Client: My target is a rhodanese-like domain-containing protein from a Chloroflexota bacterium, possibly just one domain of it, and my binder is a nanobody.

Target: MIQEVDLQRAKELIGEGIPIVDVREQRDYDSAHVPGAVHIPLNDILMDTSILPEGDILFVCNVGVTSRVASEMALAAGRANVYNMSDGTKGWVAEGNPVDSA

Starting binder: QVQLQESGGGLVQAGSSLRLACAATGSGFRITHAGWYRQAPGKQRGMVAIIADDGATEYADSVKGRFTISRDNAKNTVYLQMNSLKPEDTATYYCHAVTRRPTAGGIIIRLYWGQGTQVTVSS

Here is the predicted structure of the unmutated complex.
């Protein structure tokens, strides 16, 4: 099942080592992203879910809508637990959390 | 089996409005998510707007407040209302849709893209 998580819960999961997948376009990822997030654009996931990291995944986009699509695809492909950061990268930044850039 | 047909593109003056439509043909499926991407010459294809099954939307910052995505599930059609068009909105606009189709063996999820419709905004 897809678990919608707020920023506090997302930070807890990240602290526990969950793989973070940022599904935005390259330009958005390069500009600012959650530290440790790997970039796998939604279109690539829709074409081939086997490119996703193994295990549970925390999906991130700008506001949680695009990443919910990725979460649905991963769940349909047989993942046991999938997390969607409902506030997205924009919420992450608005709260003053650190970001990386390319 | 499923095909997306875009319509509504054209050549307009800056400040004008256009409404794009993306109709999904076929039967036995439901659109869960749909959206519009655009590509200008020499640029990568970029997200414009996405609409989810529950009606939640996401927009590129460059179009927020000017563009509105909507859907009519009975017609399997997704719309993009584009107001206050600018020359930088000039691009080929592509719709996409993620579909769910129940089968005896489970649910099949597929992604489809339209062929694109040209929007040209002159100054």
């Amino acid at each position: 099942m897809i678990q919608e998580v707020d920023l506090q819960r997302a930070k807890e999961l990240i602290g526990e080592g969950i793989p973070i997948v940022d599904v935005r376009e390259q330009r958005d990822y390069d500009s600012a992203h959650v530290p440790g997030a790997v970039h796998i654009p939604l279109n690539d996931i829709l074409m081939d879910t086997s490119i996703l990291p193994e295990g549970d995944i925390l999906f991130v986009c700008n506001v949680g809508v695009t990443s919910r699509v990725a979460s649905e695809m991963a769940l349909a492909a047989g993942r046991a637990n999938v997390y969607n950061m409902s506030d997205g990268t924009k919420g992450w930044v608005a709260e003053g959390n650190p970001v990386d850039s390319a | 089996q499923v095909q997306l047909q875009e319509s509504g593109g054209g050549l307009v003056q800056a400040g004008s409005s256009l409404r794009l439509a993306c109709a999904a043909t076929g039967s036995g499926f439901r659109i869960t998510h749909a959206g519009w991407y655009r590509q200008a010459p020499g640029k990568q294809r970029g997200m414009v707007a996405i609409i989810a099954d529950d009606g939640a939307t996401e927009y590129a910052d460059s179009v927020k407040g000017r563009f509105t995505i909507s859907r009519d599930n009975a017609k399997n059609t997704v719309y993009l209302q584009m107001n206050s068009l600018k020359p930088e909105d000039t691009a080929t606009y592509y719709c996409h849709a993620v579909t769910r189709r129940p089968t005896a063996g489970g649910i099949i999820i597929r992604l489809y893209w339209g062929q694109g419709t040209q929007v040209t905004v002159s100054s």

Where is the site?

Consultant: It is mostly helical, taking in the target's Leu42 to Leu46 and Val65 to Ala76, plus a loop around Val63. Numbering is sequential along each chain, not by an antibody scheme. All structures and outcomes here are computed, not measured. Each variant is built on and compared with the incumbent, the best design so far.

Client: Take binder histidine 33 to lysine, aspartate 54 to alanine, glutamate 58 to arginine and leucine 111 to aspartate. His33 meets target Val69 and Glu72, Asp54 pairs with Arg68, Glu58 touches Val63 and Val65 and hydrogen-bonds to Thr66, and Leu111 rests on Leu46. Is this a stronger or weaker candidate?

Consultant: Weaker, it seems, with no reliable pose predicted. Losing a salt bridge and putting charge beside a leucine could both hurt, but no single change can be blamed.

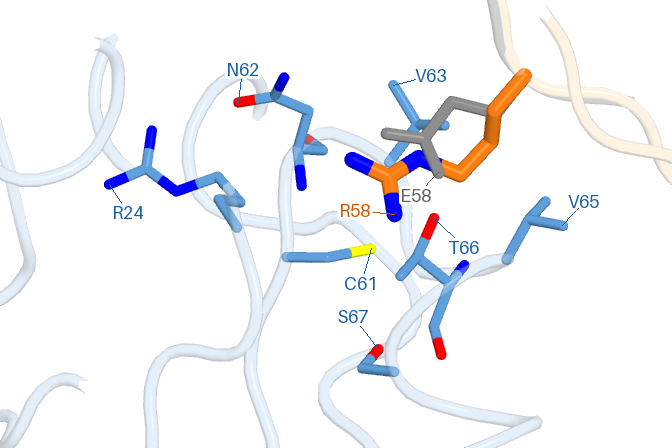
Glutamate 58 to arginine, overlaid on the earlier pose near target Val63, Val65 and Thr66, with the old side chain gray, the new orange and target residues blue. These views use one predicted model apiece and draw its polar contacts as dashes; the text follows the consensus of the predictions, so the two can differ.

Client: Could alanine 56 to glycine, in CDR2, cost some grip? Ala56 grazes target Val65.

Consultant: No, the predicted grip stays about as before. Glycine still brushes Val65, so the methyl probably adds little.

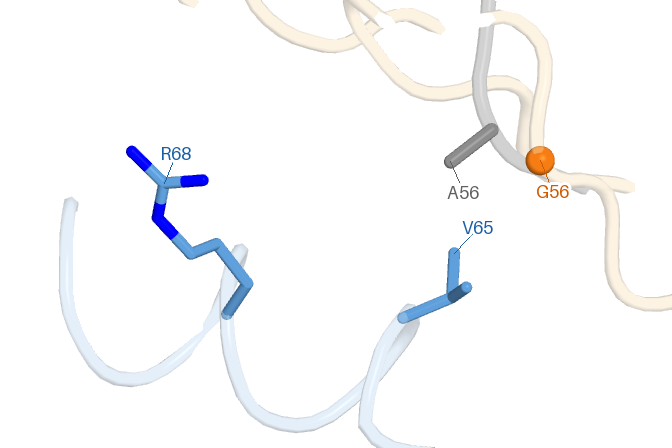
Alanine 56 to glycine, beside target Val65 and Arg68.

Client: Characterise glutamate 58 to valine, at the CDR2 residue that hydrogen-bonds to target Thr66.

Consultant: Roughly neutral for predicted binding. Valine lies against Val65 and Thr66 without hydrogen bonds, while binder Tyr37 gains contact with target Leu46 and binder Arg45 a backbone hydrogen bond with Asn43. These gains may offset the loss.

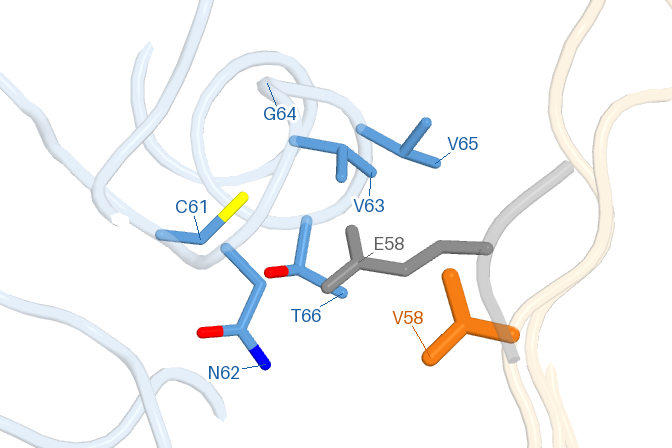
Glutamate 58 to valine, near target Val63, Val65 and Thr66.

Client: Categorise glutamate 58 to glycine, at that same contact with target Val63, Val65 and Thr66: affinity-enhancing, reducing or neutral?

Consultant: Affinity-reducing, by prediction, and the pose becomes uncertain. Since valine is tolerated, this position probably needs a side chain to fill the space, even one without hydrogen bonds.

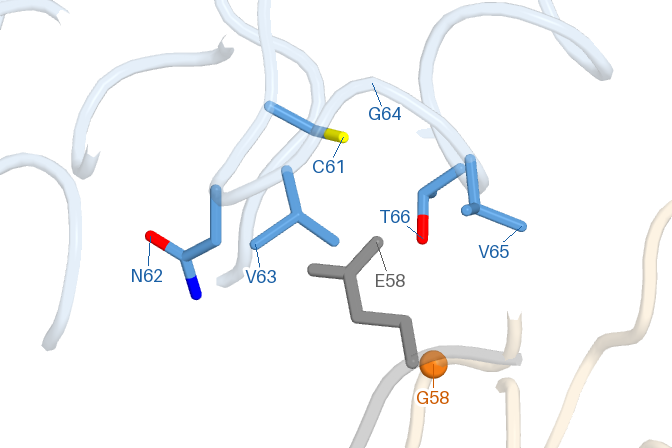
Glutamate 58 to glycine, near target Val63, Val65 and Thr66.

Client: Binder Thr32 skims target Glu72, Ile109 touches Ala76, and Asp54 and Glu58 hold Arg68 and Thr66. If I introduce threonine 32 to serine, aspartate 54 to threonine, glutamate 58 to aspartate and isoleucine 109 to threonine, does binding go down?

Consultant: Yes, it is predicted to drop, and no dependable pose emerges. Threonine cannot form the salt bridge and aspartate has a shorter reach, but the causes cannot be separated.

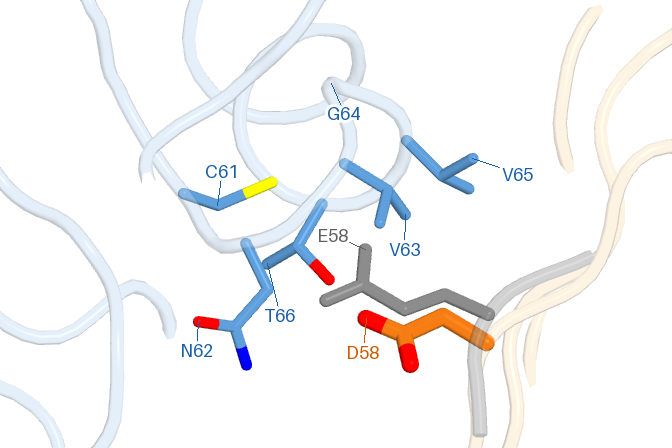
Glutamate 58 to aspartate, near target Val63, Val65 and Thr66.

Client: In CDR1, His33 touches target Val69 and hydrogen-bonds to Glu72. Would histidine 33 to phenylalanine make a stronger or weaker candidate?

Consultant: Stronger, the prediction says, and it becomes the incumbent. Phe33 lies across Arg68, Val69 and Glu72. Even charged residues have nonpolar stems, and covering them with a larger, hydrophobic ring apparently outweighs the lost hydrogen bond.

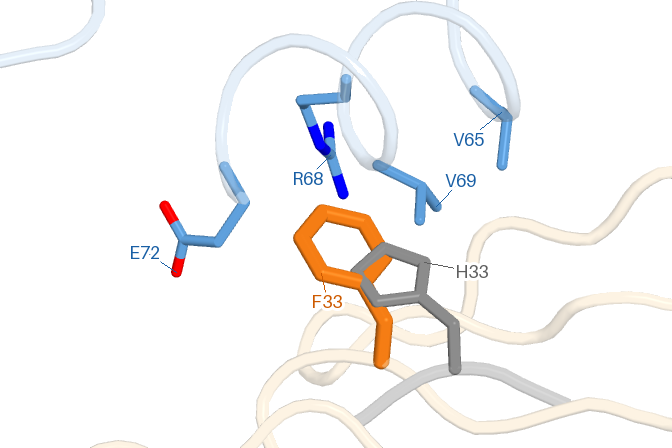
Histidine 33 to phenylalanine, with target Arg68, Val69 and Glu72.

Client: Could threonine 32 to valine loosen the hold? Thr32 only just reaches target Glu72.

Consultant: Yes, the modelled hold loosens. Val32 has no lasting target contact, and binder Ile109 loses a contact it now makes with Glu72. The two side chains are similar in shape, so threonine's hydroxyl may help position the loops.

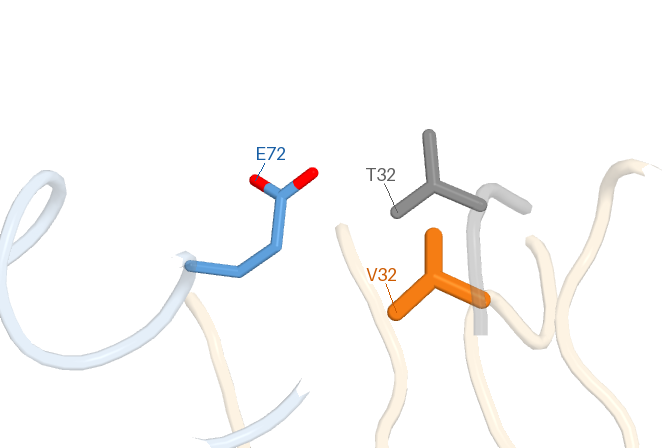
Threonine 32 to valine, near target Glu72.

Client: Characterise aspartate 53 to lysine and alanine 56 to glycine in CDR2, with proline 102 to leucine and threonine 103 to isoleucine in CDR3. Only Ala56 touches the target, lightly, at Val65 and Arg68.

Consultant: Strongly unfavourable: predicted binding suffers greatly, with no trustworthy pose. Glycine alone was harmless earlier. Positive charge near target Arg68 or a reshaped CDR3 might be responsible, but the contacts do not settle it.

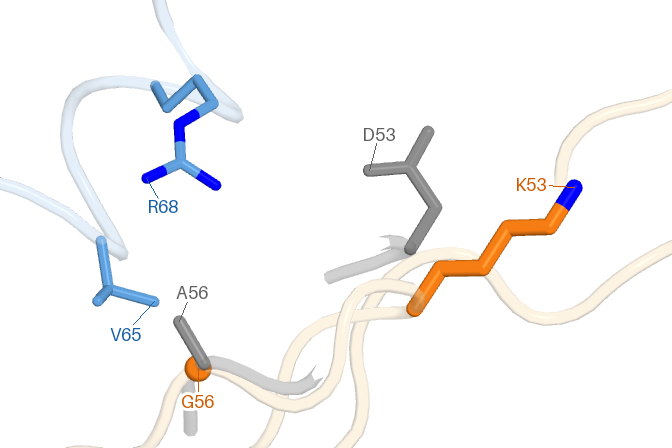
Alanine 56 to glycine and aspartate 53 to lysine, near target Val65 and Arg68.

Client: Categorise isoleucine 50 to tyrosine in CDR2, with isoleucine 107 to tyrosine, isoleucine 109 to valine and leucine 111 to valine in CDR3. Ile50 meets target Thr66 and Val69, Ile107 nothing consistently, Ile109 Glu72 and Ala76, and Leu111 Leu46 and Met73.

Consultant: Predicted to be affinity-enhancing, so all four changes enter the incumbent. Tyr50 keeps isoleucine's partners and reaches Leu42, Tyr107 grazes Glu72 and Leu75, and Val109 retains Glu72 and Ala76. Val111 keeps only Met73, while binder His96 now meets Leu46. Broader coverage of this hydrophobic surface may explain the gain, which belongs to the group.

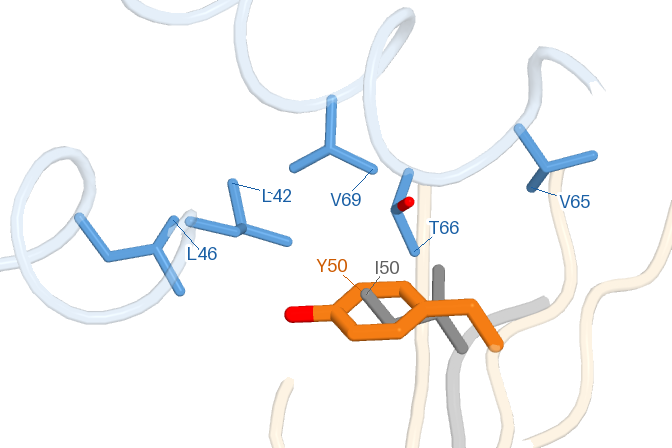
Isoleucine 50 to tyrosine, with target Leu42, Thr66 and Val69.

Client: Binder Tyr50 now spans target Leu42, Thr66 and Val69. If I introduce tyrosine 50 to phenylalanine, does binding go down?

Consultant: Yes, modelled binding drops. Phe50 loses Leu42. Binder Trp113 gains target Asn43, but Glu58 loses a hydrogen bond to the target's Val65 backbone, His96 leaves Leu46 and Val109 leaves Glu72. The hydroxyl's extra reach may help seat the whole binder.

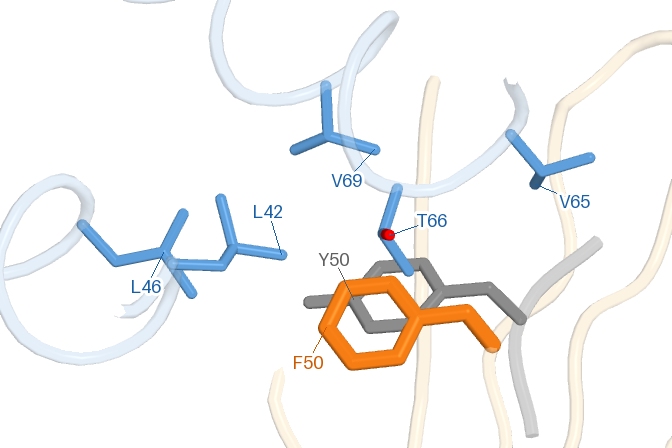
Tyrosine 50 to phenylalanine, with target Leu42, Thr66 and Val69.

Client: Would valine 98 to leucine, in CDR3, be a stronger or weaker candidate? Val98 just brushes target Val69 and Glu72.

Consultant: Stronger, as modelled, and this is the new incumbent. Leu98 settles against Val69, Glu72 and Met73. The longer hydrophobic side chain probably fills a gap that valine leaves.

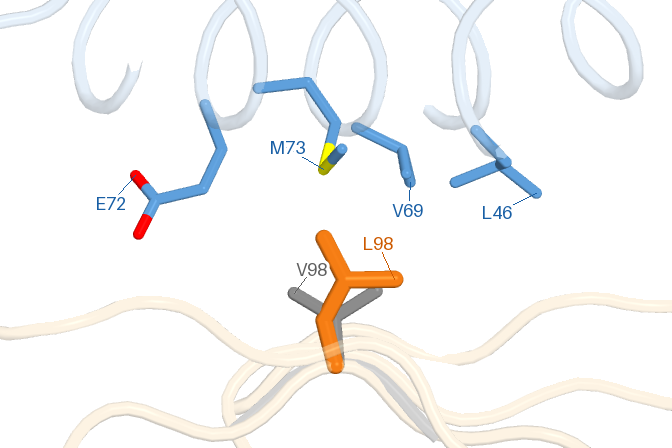
Valine 98 to leucine, with target Val69, Glu72 and Met73.

Client: Could alanine 56 to serine cost any grip, given alanine's light touch on target Val65 and Arg68?

Consultant: No, the expected grip is much the same. Serine grazes the same residues, suggesting an edge position indifferent to which small side chain it carries.

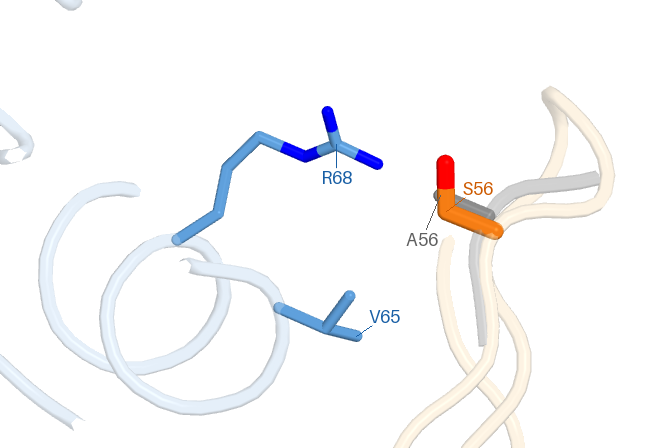
Alanine 56 to serine, beside target Val65 and Arg68.

Client: Characterise alanine 104 to arginine. This CDR3 alanine has no regular target contact.

Consultant: Neutral: predicted binding is essentially unaltered. Arginine finds no steady partner either, and probably faces solvent.

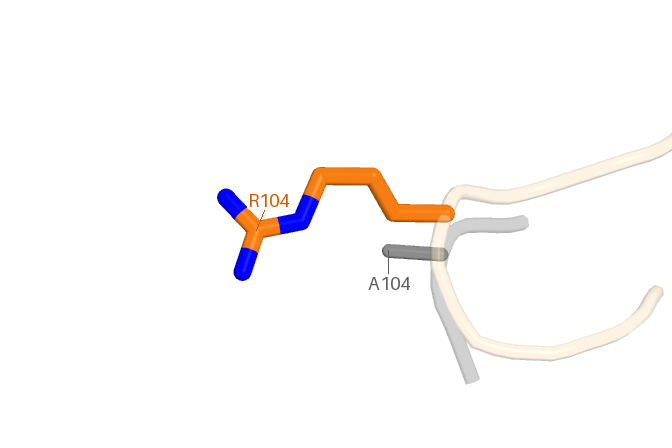
Alanine 104 to arginine, with no target residue close enough to draw.

Client: Categorise valine 111 to tyrosine, where the binder's valine sits against target Met73.

Consultant: Sharply affinity-reducing in the prediction. Tyr111 keeps Met73, adds Leu46 and hydrogen-bonds to its backbone, so the contacts do not explain the fall. The ring may be too bulky for the surrounding fit.

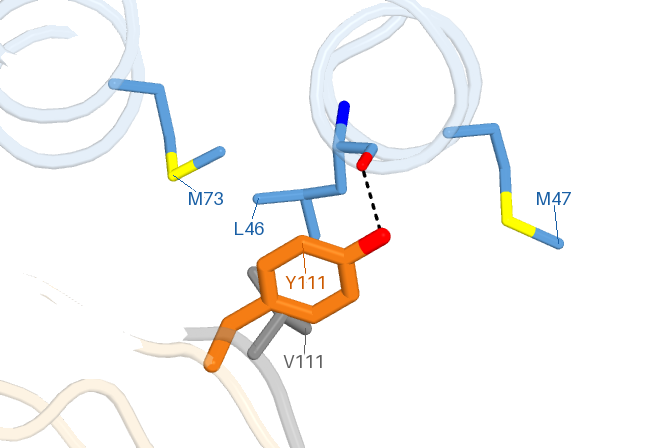
Valine 111 to tyrosine, with target Leu46, Met47 and Met73.

Client: Arg30, in CDR1, makes no lasting target contact. If I introduce arginine 30 to asparagine, does binding go down?

Consultant: No, it is expected to hold about steady. Asn30 also lacks a partner. Binder Tyr37 gains target Asn43 while Phe33 loses Glu72, shifts that may cancel out.

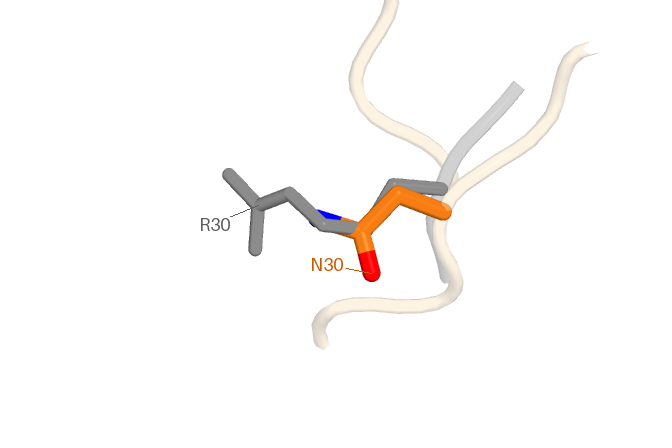
Arginine 30 to asparagine, with no target residue near enough to show.

Client: Consider alanine 52 to glutamate, glutamate 58 to threonine, histidine 96 to phenylalanine and arginine 100 to glutamine. Binder Ala52 skims target Arg68, Glu58 hydrogen-bonds to Val65 and Thr66, His96 touches Leu46, and Arg100 forms a salt bridge with Glu72. Stronger or weaker?

Consultant: Far weaker, it seems, with no credible pose predicted. Glutamine gives up the charge pairing and threonine lacks glutamate's reach, but any of the changes could contribute.

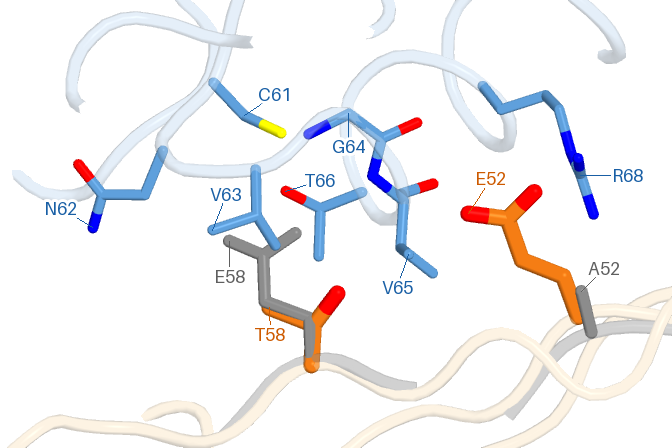
Glutamate 58 to threonine and alanine 52 to glutamate, overlaid on the earlier pose near target Val65, Thr66 and Arg68.

Client: Could phenylalanine 33 to proline cost some grip? The ring covers target Arg68, Val69 and Glu72.

Consultant: Yes, the computed grip loosens greatly. Pro33 touches only Val69, while binder Leu98 loses Val69 and Val109 loses Glu72. Proline covers less surface and may distort the backbone, unsettling its neighbours.

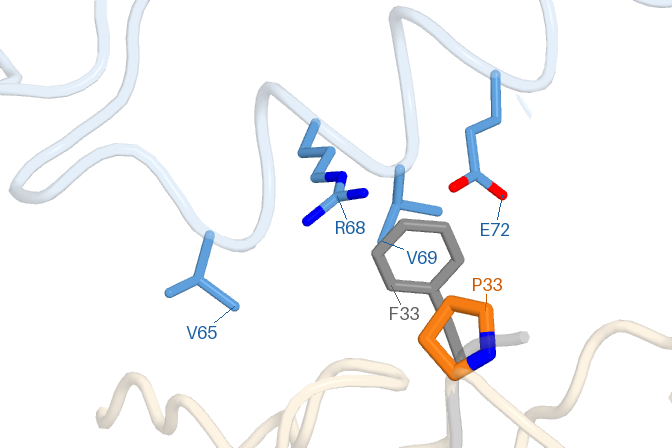
Phenylalanine 33 to proline, with target Arg68, Val69 and Glu72.

Client: Characterise threonine 57 to valine. This CDR2 threonine lightly touches target Val63 and Val65.

Consultant: Neutral, with predicted binding about unchanged. Valine makes the same glancing contacts, so the hydroxyl seems dispensable here.

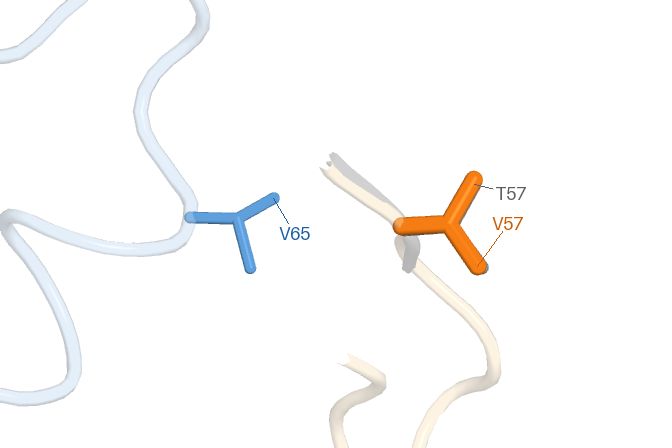
Threonine 57 to valine, beside target Val65.

Client: Which design comes out best overall?

Consultant: The incumbent carrying Phe33, Tyr50, Leu98, Tyr107, Val109 and Val111. It is predicted to bind far better than the start, though its modelled interface is only moderately certain.

Final binder: QVQLQESGGGLVQAGSSLRLACAATGSGFRITFAGWYRQAPGKQRGMVAYIADDGATEYADSVKGRFTISRDNAKNTVYLQMNSLKPEDTATYYCHALTRRPTAGGYIVRVYWGQGTQVTVSS

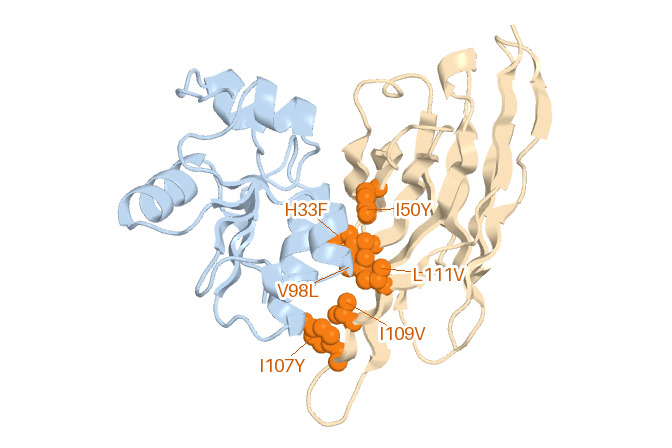
The final complex, with the target pale blue, the binder pale orange and side chains that differ from the start as orange spheres.

Client: What does this target want from a binder?

Consultant: The predictions favour close hydrophobic coverage around the target's Val69. That means phenylalanine at binder position 33 over Arg68, Val69 and Glu72, tyrosine at 50 reaching Leu42, and leucine at 98 reaching Met73. Compact Val109 and Val111 meet target Ala76 and Met73, and His96 covers Leu46.

Polar contacts surround this core. Binder Asp54 pairs with target Arg68 and Arg100 with Glu72, though neither is changed alone. Glu58 hydrogen-bonds to Val65 and Thr66, and valine fared about as well there in the starting design. In the framework, binder Met47 makes a backbone hydrogen bond with target Glu25 and Asp61 pairs with Lys90, although Asp61 also lies near the like-charged Asp28, as binder Lys64 does near Lys90.

Binder positions 30, 56, 57 and 104 tolerate the individual changes tried. The predictions disfavour glycine at 58, proline at 33, a bulky tyrosine at 111, and removing the hydroxyl from Thr32 or Tyr50.